# An antibody Fv against a Brachionus ubiquitin-like domain

This site asks a binder to cover an exposed strand while accommodating acidic loops and a helix of mixed charge, so greasy and polar surfaces must be matched side by side. The target is a ubiquitin-like domain-containing protein from Brachionus. All structures and binding effects here come from a prediction model, with no laboratory testing.

Target: MPITVKRLSDGSTYLLEDIDPGSFVNTVKRRIRKEFAPQFKNGCRLLFNGKVMKSRHRLKHYKVEDNGIIEMDDRKNWSSSSSSSSSED

Starting Fv: VH: QVQLVQSGSEVKKPGASVKVSCKASGYTFTNLVFSWVRQAPGQGLEWMGWIDAKDGAKKYGNNLQGRVTVTTDTSTATAYMEVRSLTSDDTAVYYCARSILFQGRITIAVWGQGTLVTVSS VL: DVVMTQSPLSLPVTLGQPASISCRSSQSLVDNIGQNLLNWFQQRPGQSPRRLIYKAPFQVSGVPDRFSGSGSGTTFTLKISRVEAEDVGIYYCMQSIQQPLTFGQGTKVEIK

The two are predicted to dock like this:
């Protein structure tokens, strides 16, 4: 299925083709780094409908469908001391 | 994932029309964009146009405008392509394909099995 | 229209040997974010096309690793590292930078 990735830092959008709904969120993060945003780090988070997606969950868990928009939160300073308690999200 | 099953082969006389069907399954039909592509015997591929099942938006290839009509029917999850005023030059295999429309650009991802249309005089 | 030119048009190969197919476009296929909007399709005898490579060089899931895409801008290559009997068919490049979508003439790969 095709999925749109929106980068929150600049509002740019990318089309990810050939995504399986059974794919893990972590697999999607790797595809983003390979195809669109090599600078996207493991600690950056993906959101769908305002919810942070857990790397070990499958996309279908969040009911991501064709033409769904996944937000990529790639802000530099999100790992401040108050937010450093979990690196997975 | 998306499966596209087309109608069977057809034999037509010059001046007739043909309407090819393309039934989609395994996905939400209104999320699909369909391209039509033809291939004359022993020849390459020619893109004929696309239709968006969501709203019926469509665009045709440059050399087929006026003779081709593309449509969709959400109730049967089927896309259609009709060619009017057939000539022997229209003898080809006609493919439906799942396309992806993104930021004004289109690609082709998945193909139907093809429908042979033979126009014999 | 963007003109797509393939070479060679006929490619006899020996089983287990590499094969290389070139595709050239009349204008750049690079989009505003640096992606090459170039696709490769395989059409086996009597079958519909299937996609091998999208936005070159990215490989479609389930396509054998022996197929690889390379190139950028106006010049692209599809390689088969070790040709197998099932690789017989016609290979097409297609640009998706603008409409109308246009294909190369096709390259017929056959075992000699």
């Amino acid at each position: 299925m095709p999925i749109t990735v929106k980068r929150l830092s600049d509002g740019s959008t990318y089309l990810l083709e050939d995504i399986d709904p059974g794919s893990f969120v972590n697999t999607v993060k790797r595809r983003i780094r390979k195809e669109f945003a090599p600078q996207f780090k493991n600690g950056c988070r993906l959101l769908f409908n305002g919810k942070v997606m857990k790397s070990r969950h499958r996309l279908k868990h969040y009911k991501v469908e064709d033409n769904g928009i996944i937000e990529m939160d790639d802000r530099k300073n999100w790992s401040s001391s108050s937010s450093s308690s979990s690196s997975e999200d | 994932q998306v499966q596209l099953v087309q109608s069977g082969s057809e034999v037509k006389k010059p001046g007739a029309s043909v309407k090819v069907s393309c039934k989609a399954s395994g996905y939400t039909f209104t999320n699909l964009v369909f391209s039509w592509v033809r291939q004359a015997p022993g020849q390459g591929l020619e893109w004929m146009g696309w239709i968006d099942a969501k709203d019926g938006a469509k665009k045709y290839g440059n050399n087929l405008q006026g003779r081709v009509t593309v449509t969709t029917d959400t109730s049967t999850a089927t896309a259609y392509m009709e060619v009017r005023s057939l000539t022997s030059d229209d003898t080809a295999v006609y493919y439906c394909a799942r396309s992806i429309l993104f930021q004004g650009r289109i690609t082709i991802a998945v193909w139907g099995q093809g429908t042979l249309v033979t126009v014999s005089s | 229209d963007v003109v797509m030119t393939q070479s060679p048009l006929s490619l006899p190969v020996t089983l287990g040997q590499p094969a290389s197919i070139s595709c050239r476009s009349s204008q750049s296929l690079v989009d505003n974010i640096g992606q090459n909007l170039l696709n490769w399709f395989q059409q086996r005898p009597g079958q519909s096309p299937r996609r091998l490579i999208y936005k070159a060089p990215f490989q479609v899931s389930g396509v054998p690793d022996r197929f690889s895409g390379s190139g950028s801008g106006t010049t692209f290559t599809l390689k088969i590292s070790r040709v197998e009997a099932e690789d017989v068919g016609i290979y097409y490049c297609m640009q998706s930078i603008q409409q109308p979508l246009t294909f190369g003439q096709g390259t017929k790969v056959e075992i000699k």

Binder residues are marked HC (heavy chain) or LC (light chain) and numbered sequentially along each; unmarked residues are the target's. HC CDR3 lies across Pro2, Glu17 and the Thr13–Leu15 strand, and HC Arg98 pairs with Asp66. The LC meets Glu17, Asp18 and the helix bearing Arg31, Glu35 and Phe36. The starting Fv is the first lead.

## The strand and the adjoining loop

The first design combines HC F102H and HC Q103L. HC Phe102 rests on Thr13, Tyr14 and Leu15, and HC Gln103 hydrogen-bonds to Thr13. The model suggests that affinity stays about where it was, so the lead stands. The histidine covers Tyr14 and Leu15 and bonds to Thr13, perhaps compensating for the leucine, which only grazes it.

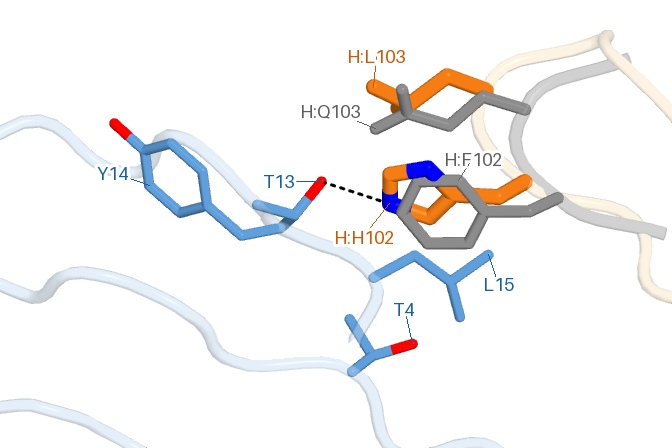
HC F102H and Q103L beside Thr13, Tyr14 and Leu15, with old side chains gray, new ones orange and target residues blue. Here and below, any dashes link polar atoms that lie close in one sampled model; a bond that most other predictions lack is treated as absent in the text.

HC I100E and HC F102R replace the isoleucine over Pro2, Leu15 and Glu17 and the phenylalanine on the strand. Per the prediction, binding appears severely compromised. No reliable complex emerges. Charges probably suit this greasy patch poorly, especially a glutamate facing Glu17.

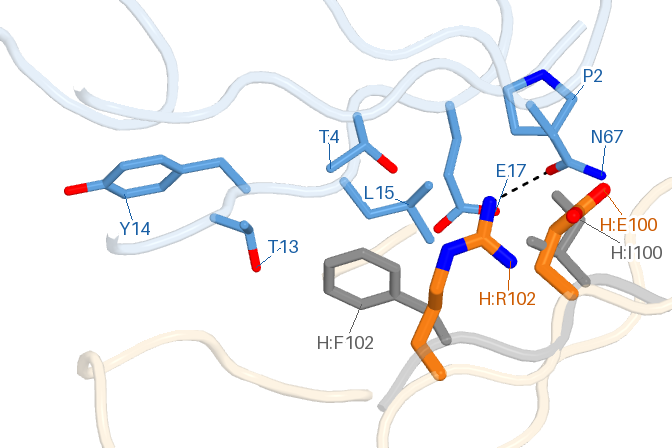
HC I100E and F102R near Pro2, Leu15 and Glu17.

HC F102T shrinks the same strand-covering ring, while LC V60P replaces a valine that skims Asp18. This variant is predicted to be a much weaker binder than the current lead. Its placement is uncertain; lost strand coverage or a proline-constrained loop could be responsible.

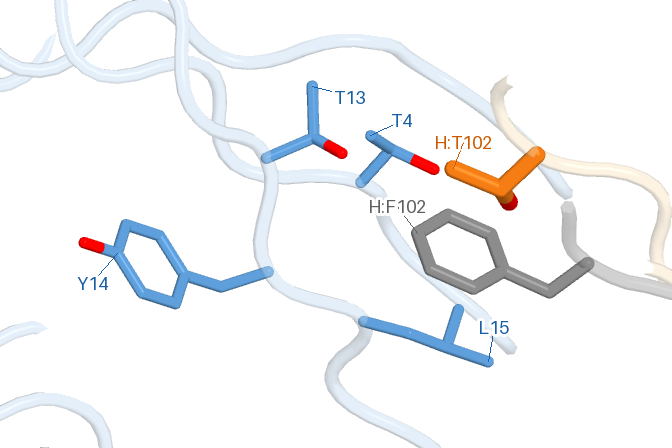
HC F102T beside Thr13, Tyr14 and Leu15.

Next, HC F102H accompanies LC V60L, at the same strand and Asp18 positions. With both introduced, the modelled binder becomes tighter and takes the lead. The histidine again bonds to Thr13, the longer leucine settles against Asp18, and HC Asn31 gains a bond to the Asp66 backbone. The histidine's earlier neutral pairing hints that LC Leu60 helps, though neither mutation is isolated.

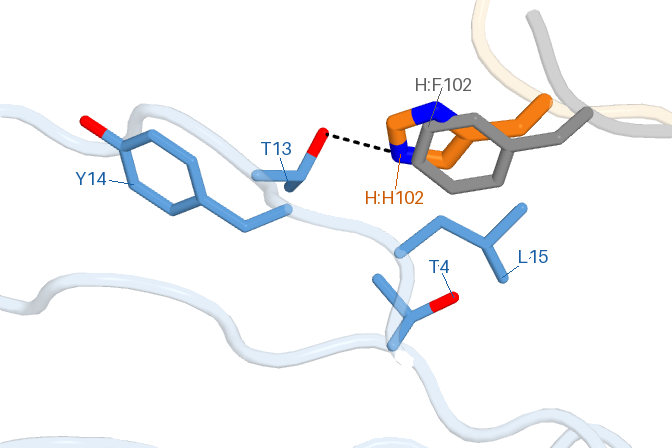
HC F102H against Thr13, Tyr14 and Leu15.

## The helix and the strand's flanks

HC Q103L removes hydrogen bonds to Thr13, and LC F58L replaces a ring lying on Lys34 and Glu35. Our model estimates that the pair boosts binding, and both are carried forward. HC Leu103 hardly reaches Thr13, and LC Leu58 keeps only Glu35. LC Tyr54 gains contact with Asp18 but loses its bond to Glu35. With several other contacts lost too, the gain has no clear explanation.

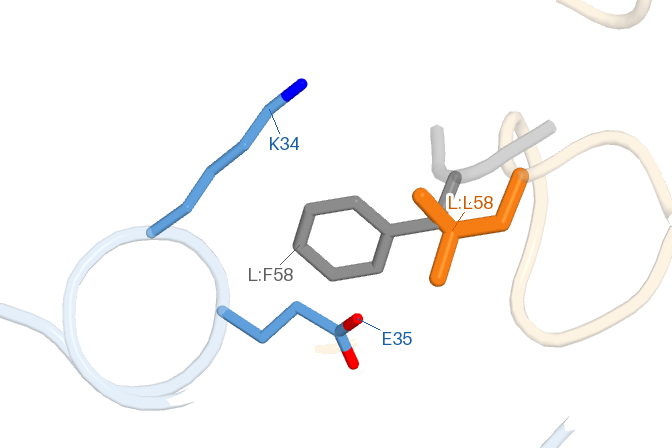
LC F58L beside Lys34 and Glu35.

HC L103I alters the leucine grazing Thr13, and LC L60K the one against Asp18. The model suggests that these leave affinity far lower. The isoleucine remains peripheral, and the lysine adds a salt bridge to Asp18. The contacts do not explain the drop, though exposed salt bridges often barely repay the cost of shedding water.

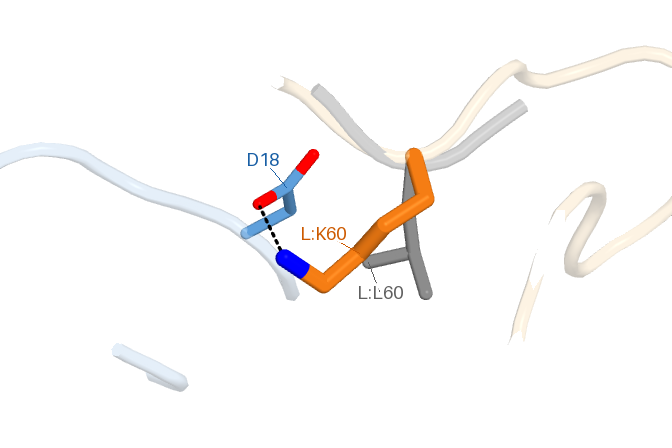
LC L60K beside Asp18.

HC H102W replaces the histidine bonded to Thr13, and HC T107N a threonine at the fringe of Glu17. Per the computation, binding appears to suffer greatly. The tryptophan reaches Thr4 and the asparagine bonds to Glu17, but the Thr13 bonds vanish, as does the contact of LC Tyr54 with Asp18. The larger ring may shift the docking.

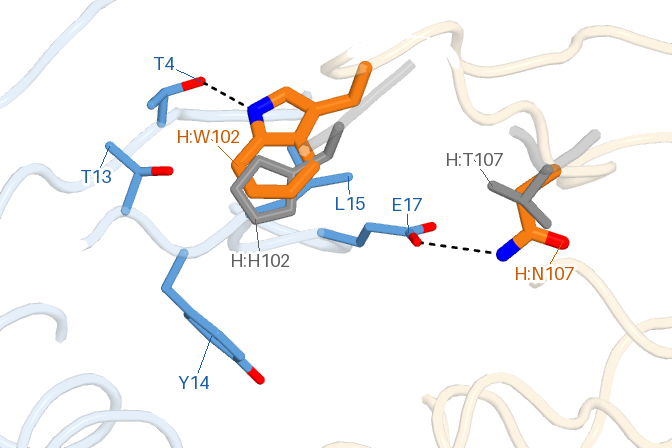
HC H102W and T107N among Thr4, Thr13, Tyr14, Leu15 and Glu17.

## The acidic loops and nearby helix

HC N31S changes the asparagine bonded to the Asp66 backbone. Its partner, LC Y54L, changes a tyrosine that lies on Glu17 and Asp18 and bonds to Arg31. The variant is expected to bind far more weakly than the current lead. The serine keeps only a backbone bond to Asn67, and the leucine touches only Glu17. Lacking the ring and hydroxyl, it presumably cannot link loop to helix.

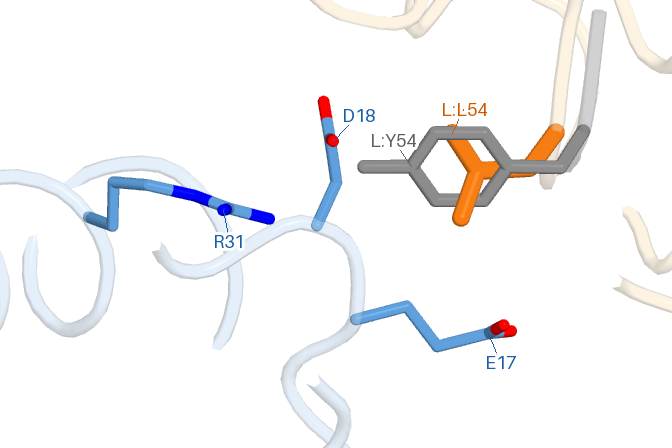
LC Y54L near Glu17, Asp18 and Arg31.

LC Y54D replaces that same tyrosine, together with HC T28L, whose threonine bonds to Glu65. Once these are introduced, predicted binding becomes much weaker. The model finds no dependable arrangement. An aspartate beside Glu17 and Asp18 plausibly repels them.

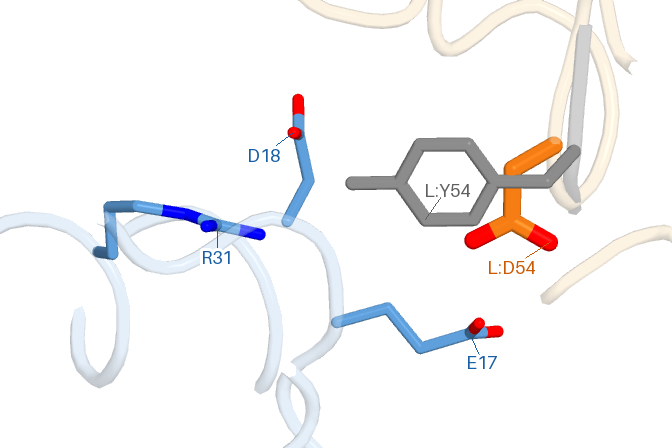
LC Y54D laid onto the earlier design's pose, near Glu17, Asp18 and Arg31.

HC N31R revisits the asparagine at Asp66, and LC I33S replaces an isoleucine nestled against Tyr14 and Phe36. Our model estimates that binding falls sharply. The arginine keeps the Asp66 backbone bond and adds a salt bridge to Glu65, but the serine makes no lasting contact. Uncovering the target's aromatic rings may outweigh the new charge pair.

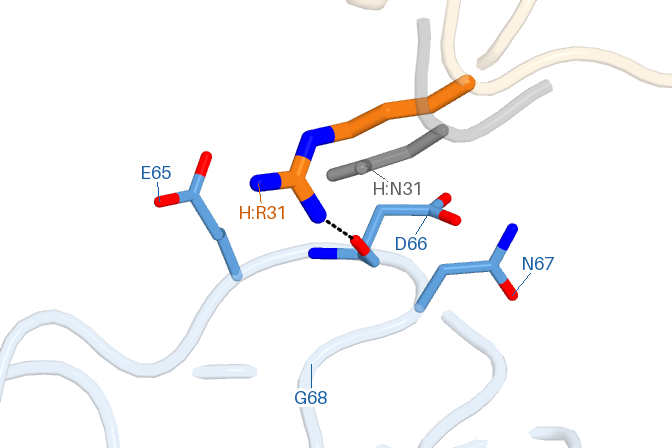
HC N31R near Glu65, Asp66 and Asn67.

LC L58P changes the leucine on Glu35, and LC S61T the serine that bonds to Asp18 through backbone and side chain. The model suggests that affinity ends up far lower. The proline still meets Glu35, but the threonine disengages, and HC His102 trades Thr13 for Thr4. A reshaped LC loop may displace the whole interface.

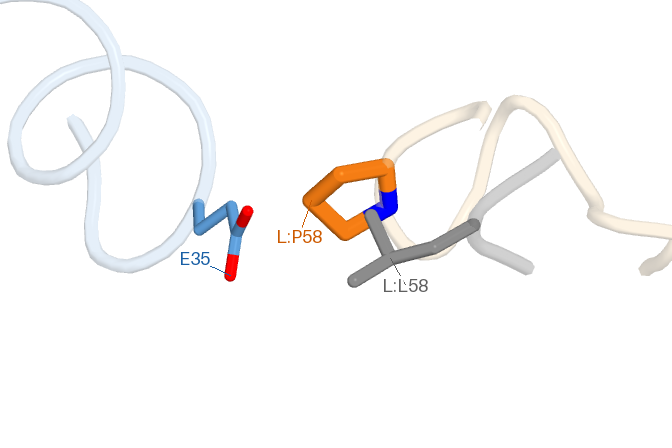
LC L58P beside Glu35, with the old binder laid onto the new pose.

LC Y54N and LC L60H replace the tyrosine spanning Glu17, Asp18 and Arg31 and the leucine on Asp18. Per the prediction, binding appears badly weakened. Both new side chains merely brush the loop, and HC His102 again moves to Thr4. As with leucine and aspartate at LC 54, asparagine probably lacks the tyrosine's reach.

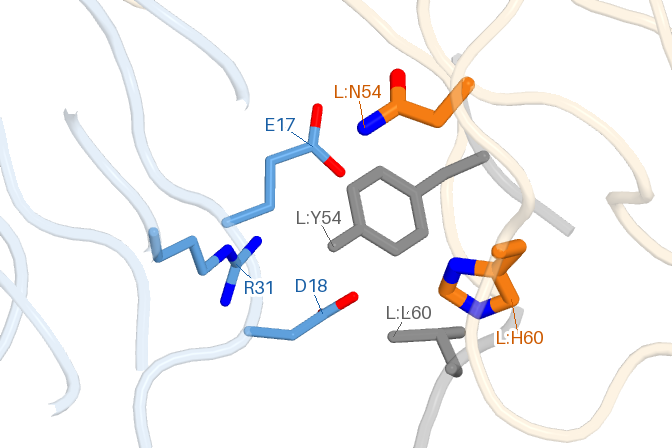
LC Y54N and L60H near Glu17, Asp18 and Arg31.

HC A109S changes an alanine with no consistent target contact, while LC L58G strips the side chain from over Glu35. This variant is modelled as a far weaker binder than the current lead. The serine just skims Glu17, and the glycine leaves Glu35 uncovered, possibly loosening its own loop too.

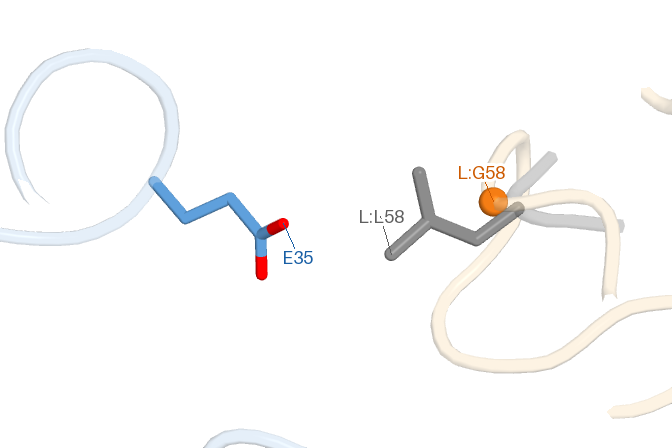
LC L58G beside Glu35.

## The nonpolar patches

HC I100Y replaces the isoleucine over Pro2, Leu15 and Glu17, and LC Q35R a glutamine against Phe36. With both in place, the binder is predicted to be tighter and becomes the current lead. The tyrosine keeps the same partners, perhaps covering them more broadly, while the arginine lightly touches Tyr14, Lys34 and Glu35. LC Lys55 gains a bond to Tyr14. Either mutation could account for the gain.

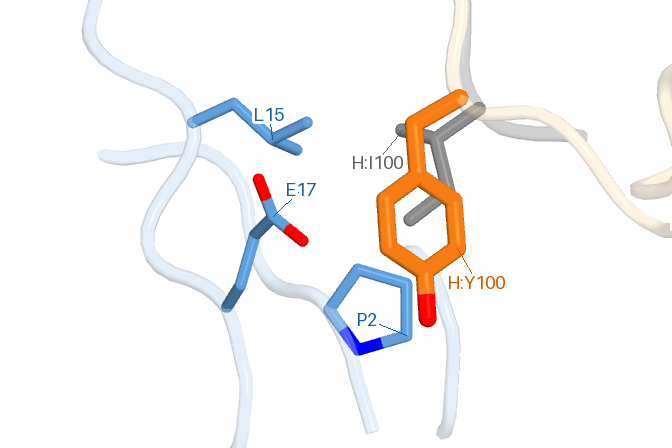
HC I100Y over Pro2, Leu15 and Glu17.

LC I33L alters the isoleucine on Tyr14 and Phe36, and LC S61G the serine holding Asp18. Our model estimates that they diminish binding. The leucine retains both aromatic partners, while the glycine keeps only the backbone bond to Asp18, making the missing hydroxyl a likely cause.

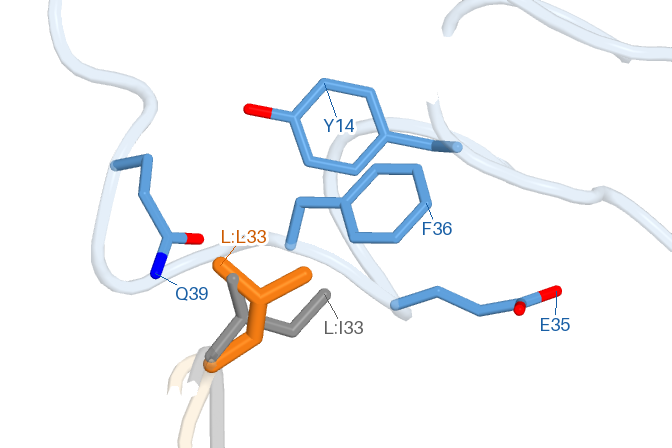
LC I33L near Tyr14 and Phe36.

HC H102V replaces the histidine on Thr13, Tyr14 and Leu15, and LC L58Y the leucine on Glu35. The model suggests that affinity is left far lower. The tyrosine still meets Glu35, but the valine reaches only Leu15, and HC Arg98 loses Pro2 and Asp66. Like threonine, valine seems too short to span the strand.

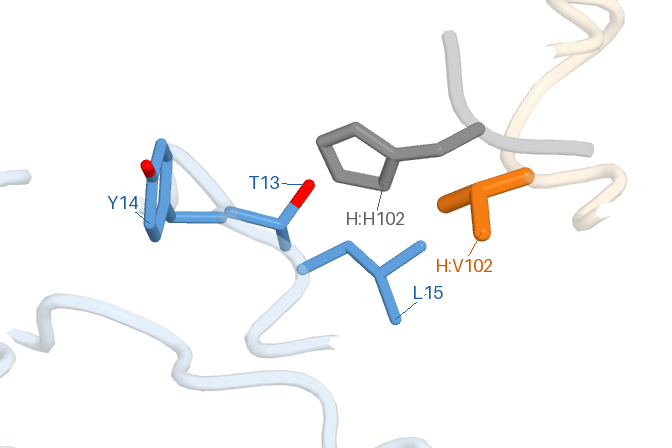
HC H102V beside Thr13, Tyr14 and Leu15.

## What this target wants

The best design carries HC I100Y, F102H and Q103L with LC Q35R, F58L and V60L. It is predicted to bind far better than the starting Fv, with a confidently modelled interface.

Final Fv: VH: QVQLVQSGSEVKKPGASVKVSCKASGYTFTNLVFSWVRQAPGQGLEWMGWIDAKDGAKKYGNNLQGRVTVTTDTSTATAYMEVRSLTSDDTAVYYCARSYLHLGRITIAVWGQGTLVTVSS VL: DVVMTQSPLSLPVTLGQPASISCRSSQSLVDNIGRNLLNWFQQRPGQSPRRLIYKAPLQLSGVPDRFSGSGSGTTFTLKISRVEAEDVGIYYCMQSIQQPLTFGQGTKVEIK

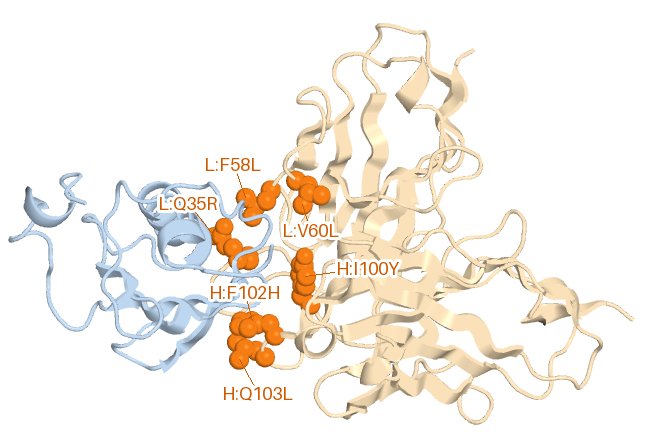
The final complex, target pale blue and binder pale orange, with side chains that differ from the start as orange spheres.

Because mutations come in pairs, single-position preferences are inferences. The predictions favor a large uncharged side chain at HC 100 and a medium ring at HC 102, where histidine both covers the strand and bonds to Thr13. They favor a hydrophobe at LC 33 against Tyr14 and Phe36, tyrosine at LC 54 linking the acidic loop to Arg31, leucines at LC 58 and 60, and serine at LC 61 for Asp18. HC Arg98 at Asp66, LC Arg51 at Glu17 and LC Lys55 on the strand also support the interface, though they are never varied.

The predictions disfavor acids facing Glu17, very small or oversized residues at HC 102, proline or glycine in LC CDR2, and giving up close packing for an extra salt bridge.